# Shaping a minibinder to a Microthrix protein

The target is a putative basic proline-rich protein from Microthrix, and the sequence used may be a single domain of it.

Target sequence: MAELNVLAARVDLRVGAAGSLKAKRAALRPLLDRLANRKELSVAEIDHQDSWQLACLGLAVVATTPGRCQELMDSAERMVWSRPEIEVLGFTTWWLETD

Starting binder, 92 residues: EEFLYAALEDPELSEEIKDTARAVLSSLRYWRRFRDEITPEELEDFKDNLAYARAKMEAGLDDEAFTPKDRAAHRRLFREFTRFYDYVQALR

Predicted complex (target, then binder):
């Protein structure tokens, strides 16, 4: 009984004290690199690429069980919240329906 | 923690100082929310993140663009953050 389990997230962020797009990207890069190193996690910046302060990330995890998906997303959320220079404005998750 | 909220509401403080206050609050919120469930690896990551933030605050201690009020607030934020930083760095 194999079921595809995909848990997605939209992450809305504010990067503090960024005076330029370069400064914003430098603050985000360590977070993005850490997230991208997780084999079971996909991450992309999906909005606000031209904003000095705002960023929106899309996350998705695929795993063999719903519990494992939740563990992976919980770990990603802790990683996102652990950056003092990044303010989390929202972290919303949902399960993607599969056929 | 009352100083942090007072700084955020003060219209005479720059947005840069307010962003610094938000970073201190964000660090305290992370600890309060997750301290009982983080792994040793996640604790080491948090220590590294705090070290980066503290170094950035330290670099700002000599920022000539700050007004005297900004500079005083920044110094107080740095002291408070350093106390929290030292506490976390000592954990295993």
């Amino acid at each position: 009984m194999a079921e595809l389990n995909v848990l997605a997230a939209r992450v809305d962020l504010r990067v503090g004290a960024a005076g330029s797009l370069k400064a914003k990207r430098a603050a985000l890069r360590p977070l993005l690199d850490r997230l991208a190193n997780r084999k079971e996690l996909s991450v992309a910046e999906i909005d606000h690429q031209d904003s000095w302060q705002l960023a929106c990330l899309g996350l998705a995890v695929v795993a063999t069980t719903p519990g494992r998906c939740q563990e992976l997303m919980d770990s990603a959320e802790r990683m996102v919240w652990s950056r003092p220079e990044i303010e989390v404005l929202g972290f919303t998750t949902w399960w993607l329906e599969t056929d | 923690e009352e100083f942090l909220y007072a700084a955020l509401e003060d219209p005479e403080l720059s947005e840069e100082i307010k962003d610094t206050a938000r970073a201190v609050l964000s660090s305290l919120r992370y600890w309060r929310r997750f301290r009982d469930e983080i792994t040793p690896e996640e604790l080491e990551d948090f220590k590294d993140n705090l070290a980066y933030a503290r170094a950035k605050m330290e670099a700002g201690l000599d920022d000539e663009a700050f007004t005297p009020k900004d500079r005083a607030a920044h110094r107080r934020l740095f002291r408070e953050f350093t106390r929290f930083y030292d506490y976390v760095q000592a954990l295993r």

The structures here are predicted, and every verdict on binding rests on a computed assessment of their interfaces, not on measurement.

The starting binder meets the target with its second and third helices. Binder Y30 and F34 lie against R78 and W81 on a target helix, while binder A23 and A53 touch P84 in the loop that follows. Binder N49 hydrogen-bonds to target S82 and R83. Salt bridges join binder D19, R33, E42 and D45 to target R14, E77, R78 and R34, respectively. Each new design is compared with the working design, the best so far, which is initially this one.

## 1. D19F and F34I

D19F and F34I, both in helix 2, are predicted to weaken binding greatly. Binder D19 had paired with target R14 and hydrogen-bonded to the backbone of A17, and a phenylalanine side chain can do neither. Isoleucine lacks the flat ring that binder F34 laid against target R78 and W81. The variant has no reliable placement on the target, and either mutation could be responsible.

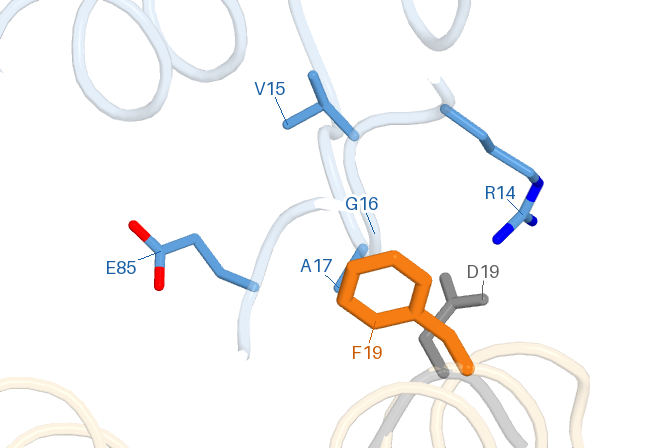
D19F overlaid on the earlier pose near target R14, G16 and A17, with the old side chain gray, the new one orange and target residues blue. Dashes in these pictures mark polar contacts in a single prediction; only those that persist from model to model count as bonds in the text.

## 2. Y30W and F34L

The calculation strongly disfavors Y30W with F34L. These helix 2 residues had together covered target R78 and W81, with Y30 also reaching S82. Tryptophan is bulkier than tyrosine and leucine is not planar, so the pair may no longer match that surface. No dependable complex emerges to test the idea.

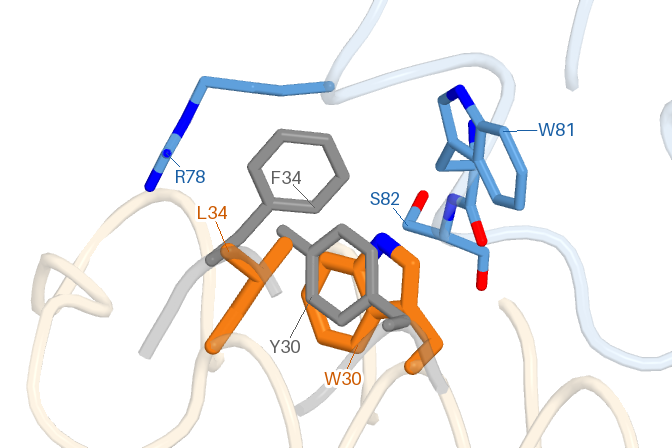
Y30W and F34L with target R78, W81 and S82.

## 3. Y30E and I38E

With Y30E in helix 2 and I38E in the following loop, the design is far inferior by the score. Binder I38 had only grazed target R78, whereas Y30 had rested on R78, W81 and S82. Glutamate might seem suited to a nearby arginine, but it gives up the broad ring surface at position 30. That loss is a plausible cause, although the variant's placement is too uncertain to say.

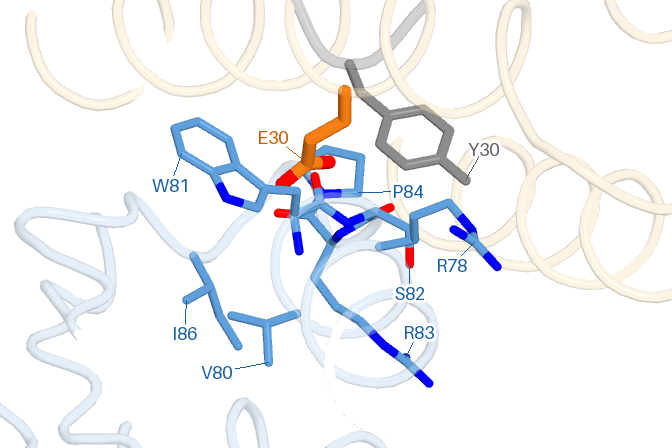
Y30E overlaid on the earlier pose near target R78, W81 and S82.

## 4. D19S and N49K

D19S in helix 2 and N49K in helix 3 leave predicted binding about the same. The binder does, however, sit differently. Its S19 only brushes target R14 and L89, without the former salt bridge. Binder K49 trades the asparagine's bonds at target S82 and R83 for backbone bonds to R83 and I86, and lies against W81 and P84. This alternative arrangement offers no gain and is not kept.

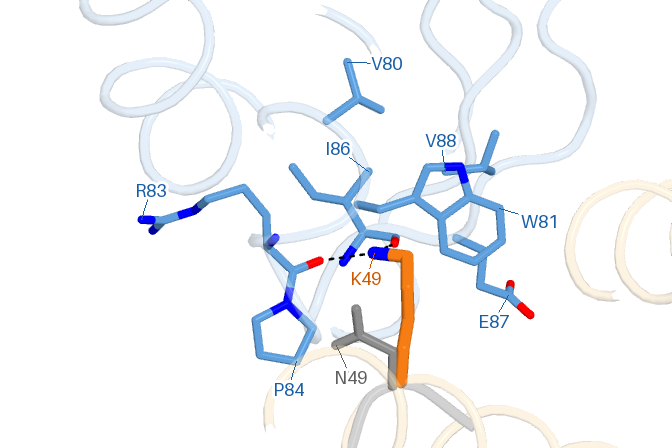
N49K near target W81, R83, P84 and I86, with the old binder overlaid on the new pose.

## 5. S26N and E42D

S26N and E42D together are predicted to strengthen binding greatly. In helix 2, serine had hardly reached target P84 and I86. The longer asparagine hydrogen-bonds to the backbone of both and contacts P84 and E87. In helix 3, D42 retains the packing and salt bridge with target R78, though it loses the hydrogen bond to S75. Binder R33 also gains contact with target W81.

An amide is well suited to exposed backbone, which makes N26 the likelier source of the gain, but neither mutation is tested alone. Both enter the working design.

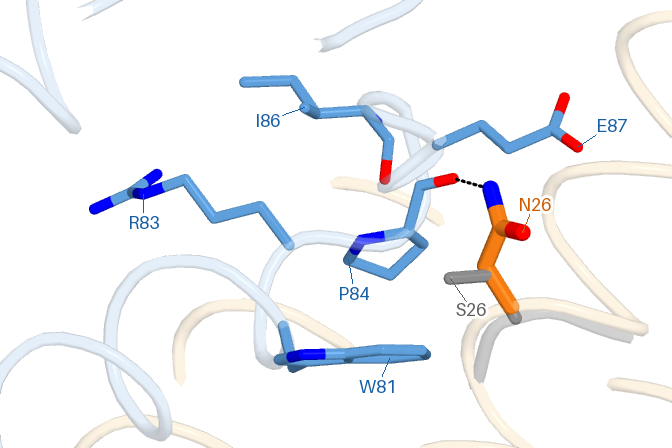
S26N with target P84, I86 and E87.

## 6. I38Y and F46Y

The calculation is essentially indifferent to I38Y and F46Y. In the loop, binder Y38 stays as marginal to target R78 as isoleucine was. In helix 3, Y46 rests on target S82 just as phenylalanine did. The added hydroxyl apparently fits without finding a partner on the target, and the working design stands.

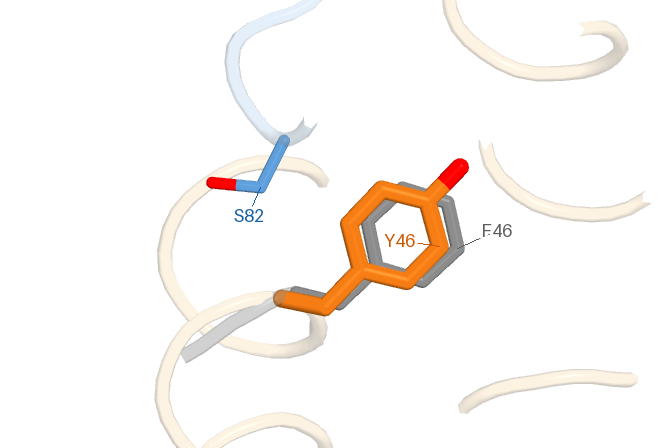
F46Y with target S82.

## 7. F46Q and N49H

F46Q and N49H, both in helix 3, are computed to be highly unfavorable. Glutamine removes the ring that covered target S82. Histidine moves the donor and acceptor atoms with which binder N49 bonded to that serine's side chain and backbone. Disturbing both contacts with S82 may explain why no convincing complex is found.

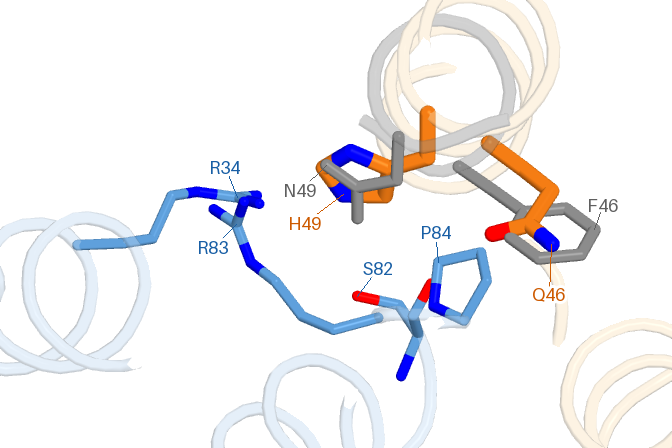
N49H and F46Q with target R34, S82, R83 and P84.

## 8. F34L and N49D

Combining F34L in helix 2 with N49D in helix 3 is predicted to impair binding severely. Binder F34 had spanned target E77, R78 and W81, a surface that leucine may cover less well. Aspartate resembles N49 in shape but cannot donate a side-chain hydrogen bond to a backbone carbonyl, such as that of target S82. Either change could account for the failure to dock reliably.

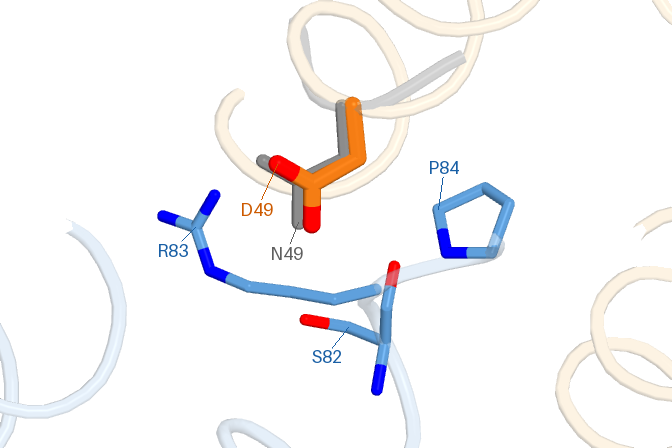
N49D overlaid on the earlier pose near target S82, R83 and P84.

## 9. E37Y and D45Q

E37Y with D45Q is about level by the score. Binder loop position 37 only skims target R78, whether glutamate or tyrosine. In helix 3, Q45 replaces the salt bridge to target R34 with a hydrogen bond and packing, suggesting that a neutral partner can serve this arginine. Neither mutation is retained.

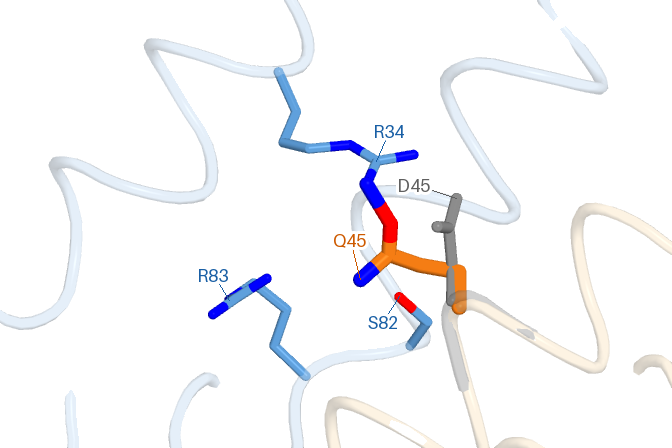
D45Q with target R34, S82 and R83.

## 10. D42S and D45N

Two helix 3 mutations, D42S and D45N, are strongly disfavored by the calculation. They remove the charges that paired with target R78 and R34, respectively, and the binder's position becomes uncertain. Since glutamine is tolerated at 45, suspicion falls more on S42, which is both uncharged and shorter than aspartate.

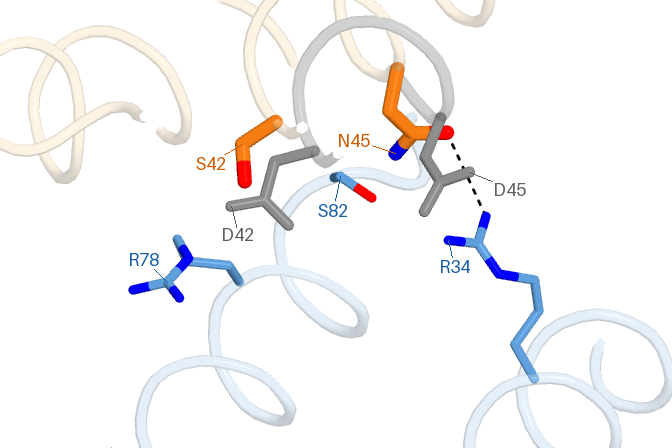
D45N and D42S with target R34, R78 and S82.

## 11. E37K and I38V

The loop mutations E37K and I38V are predicted to improve binding. Binder K37 remains at the fringe of target R78, V38 has no consistent contact, and binder N49 loses its packing against target R83. These contacts do not explain the gain, though an effect on the loop between the two binding helices is possible. Both mutations are carried forward.

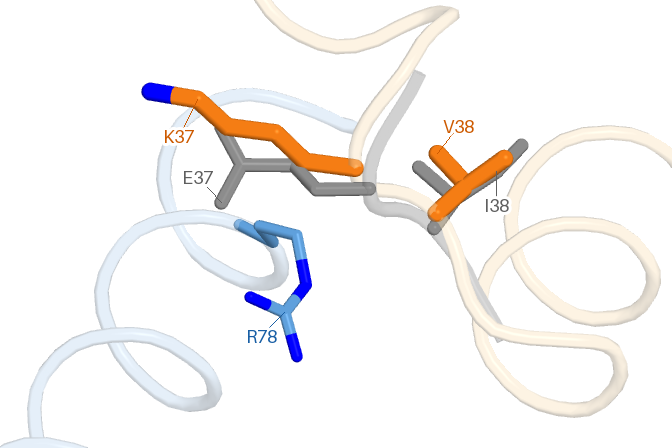
E37K and I38V with target R78.

## 12. S27F and N49W

S27F in helix 2 and N49W in helix 3 make the design far inferior by the score. Binder S27 had lightly touched target P84, and N49 had hydrogen-bonded to S82. Large rings at both positions probably crowd this stretch of the target, and the asparagine's amide is lost as well. No trustworthy pose is available to confirm a clash.

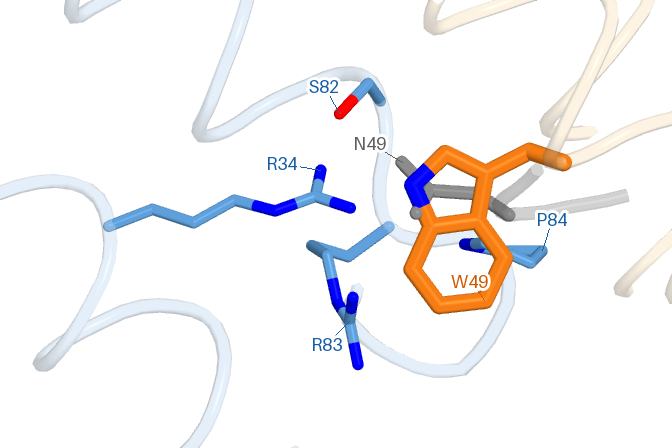
N49W with target R34, S82, R83 and P84.

## 13. L4P and S27A

The calculation favors L4P with S27A. Binder position 4, in helix 1, has no lasting target contact before or after. In helix 2, A27 settles against target P84, which serine had scarcely met. Binder N49 regains packing on target S82 and R83, while N26 loses its bond to the I86 backbone and binder R22 comes near the like-charged target R14.

Alanine suits both a helix and proline's nonpolar ring, a reasonable explanation for the net gain, but a contribution from P4 cannot be excluded. Both join the working design.

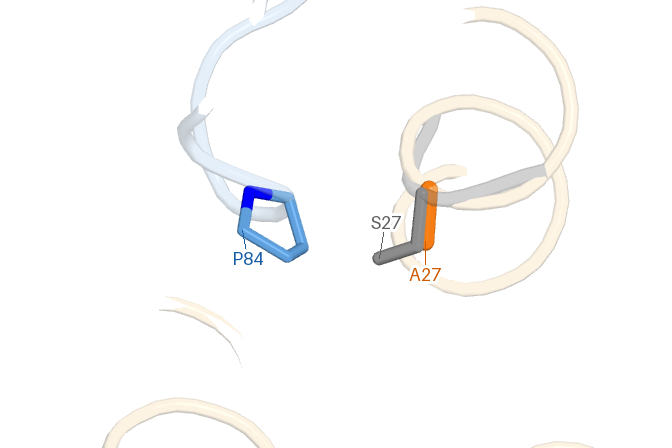
S27A with target P84.

## 14. R33W and L50F

A large weakening of binding is predicted for R33W with L50F. In helix 2, tryptophan replaces an arginine that paired with target E77 and lay against W81. In helix 3, phenylalanine enlarges a residue that only just reached target P84. The added bulk at either site may be hard to accommodate, but the variant yields no credible complex to inspect.

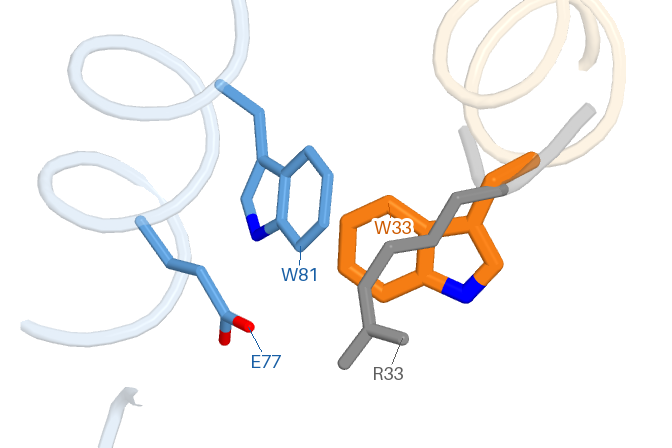
R33W with target E77 and W81.

## 15. A23E and D45N

A23E and D45N make no appreciable difference to predicted binding. In helix 2, E23 keeps contact with target P84 and extends to E85. In helix 3, N45 hydrogen-bonds to target R34 and S82, while the salt bridges from binder positions 41 and 45 to R34 disappear. The pair is not kept, but the tolerance of N45 here points further toward D42S as the harmful change in design 10.

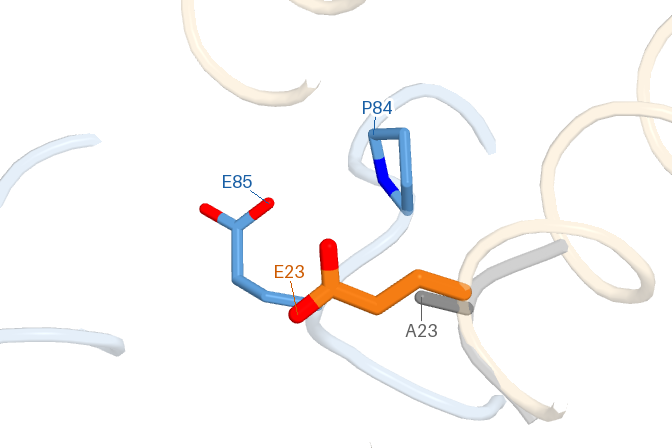
A23E with target P84 and E85.

## 16. F34D and L50F

The pairing of F34D in helix 2 and L50F in helix 3 is computed to be very unfavorable, with no reliable pose. Aspartate removes the ring spanning target E77, R78 and W81 and puts a negative charge near E77. Binder F50 again adds bulk near target P84. Each position has now changed only in designs that fare badly, so their effects cannot be separated.

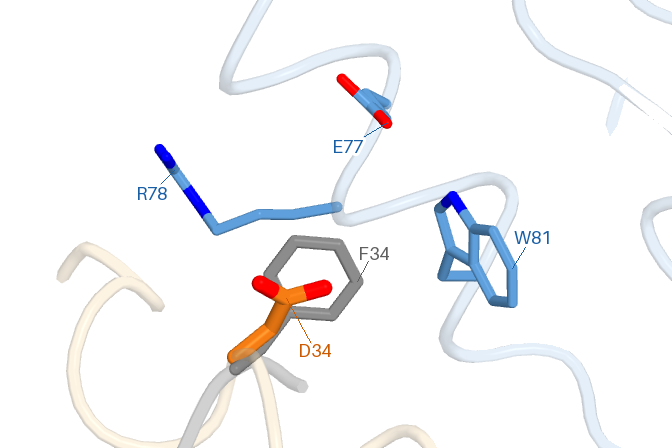
F34D with target E77, R78 and W81.

## 17. D45E and F46Y

By the score, D45E with F46Y roughly matches the working design. Within helix 3, the longer E45 preserves the salt bridge to target R34 and adds packing, while Y46 again lies on target S82. These conservative changes seem merely to reproduce existing interactions, and neither is adopted.

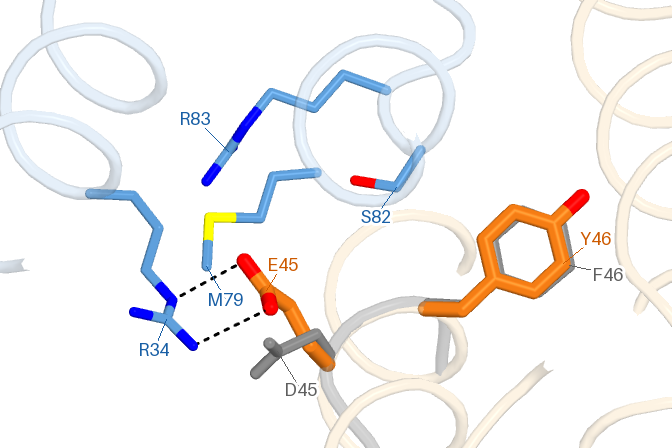
D45E and F46Y with target R34, M79, S82 and R83.

## 18. R33Q and D45I

Predicted binding holds about steady with R33Q and D45I. In helix 2, Q33 loses the salt bridge and only grazes target E77 and W81. In helix 3, I45 leans against target R34, whose salt-bridge partner becomes binder D48 in place of E41 and D45. Binder N26 and F34 lose contact with target E87 and E77, respectively.

The E77 salt bridge thus appears dispensable, and neighboring binder acids can apparently share the task of meeting target R34. The working design is unchanged.

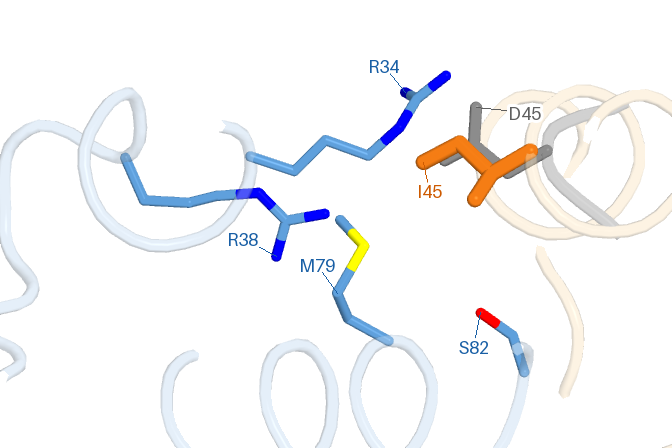
D45I with target R34, R38, M79 and S82.

## 19. Y30L and A53M

Y30L and A53M are predicted to impair binding greatly. The binder shifts to a different pose. In helix 2, L30 contacts target E77 and W81 but not R78 or S82, which tyrosine had covered. In helix 3, M53 leaves target P84 and only brushes E87. A smaller residue at 30 and a larger one at 53 may both spoil the original fit.

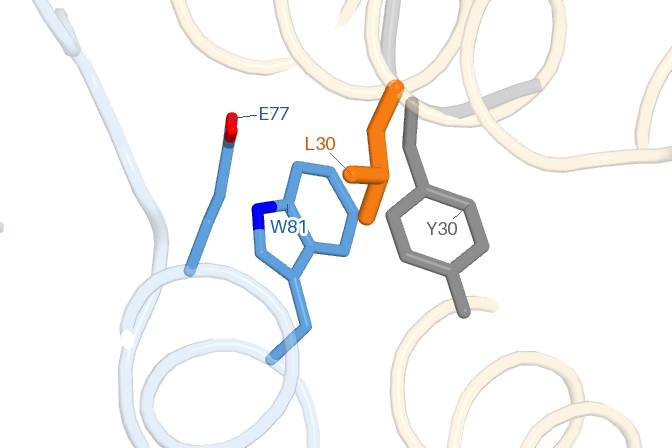
Y30L near target E77 and W81, with the old binder overlaid on the new pose.

## What this target asks of a binder

The best design overall is design 13, which carries L4P, S26N, S27A, E37K, I38V and E42D. It is far superior to the start by the score, and its interface is predicted with confidence.

Final sequence: EEFPYAALEDPELSEEIKDTARAVLNALRYWRRFRDKVTPEDLEDFKDNLAYARAKMEAGLDDEAFTPKDRAAHRRLFREFTRFYDYVQALR

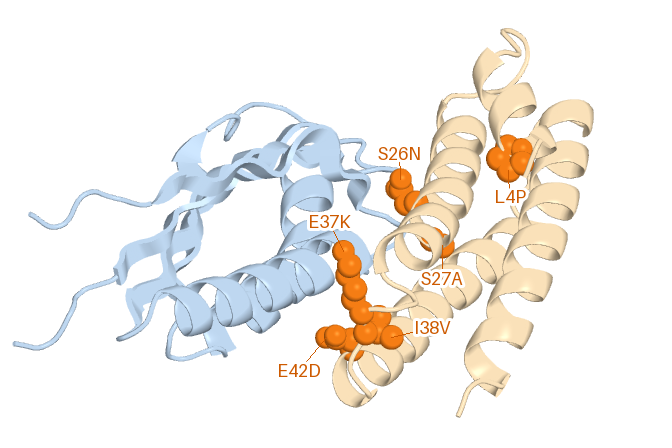
The final complex, with the target pale blue, the binder pale orange and side chains that differ from the start shown as orange spheres.

The predictions favor aromatic cover over target R78, W81 and S82, supplied by binder Y30, F34 and either phenylalanine or tyrosine at 46. Every design replacing Y30 or F34 fares much worse, although each also carries another mutation.

Around target P84, they favor small nonpolar residues, with alanine at binder positions 27 and 53. Position 23 accepts alanine or glutamate. Amides suit the exposed backbone of this target loop: binder N26 bonds to P84, and N49 to S82 and R83. Lysine at 49 holds level only in a different pose.

Among the charged contacts, an acid at binder position 42 facing target R78 appears most worth keeping. Positions 33 and 45 are more forgiving, and the loop pair K37 and V38 is favored for reasons the contacts do not reveal.

The calculations argue against losing the aromatic rings, removing the acid at 42, placing histidine, aspartate or tryptophan at 49, and adding bulk at binder positions 27, 50 or 53 around target P84. Each caution is an inference from paired mutations.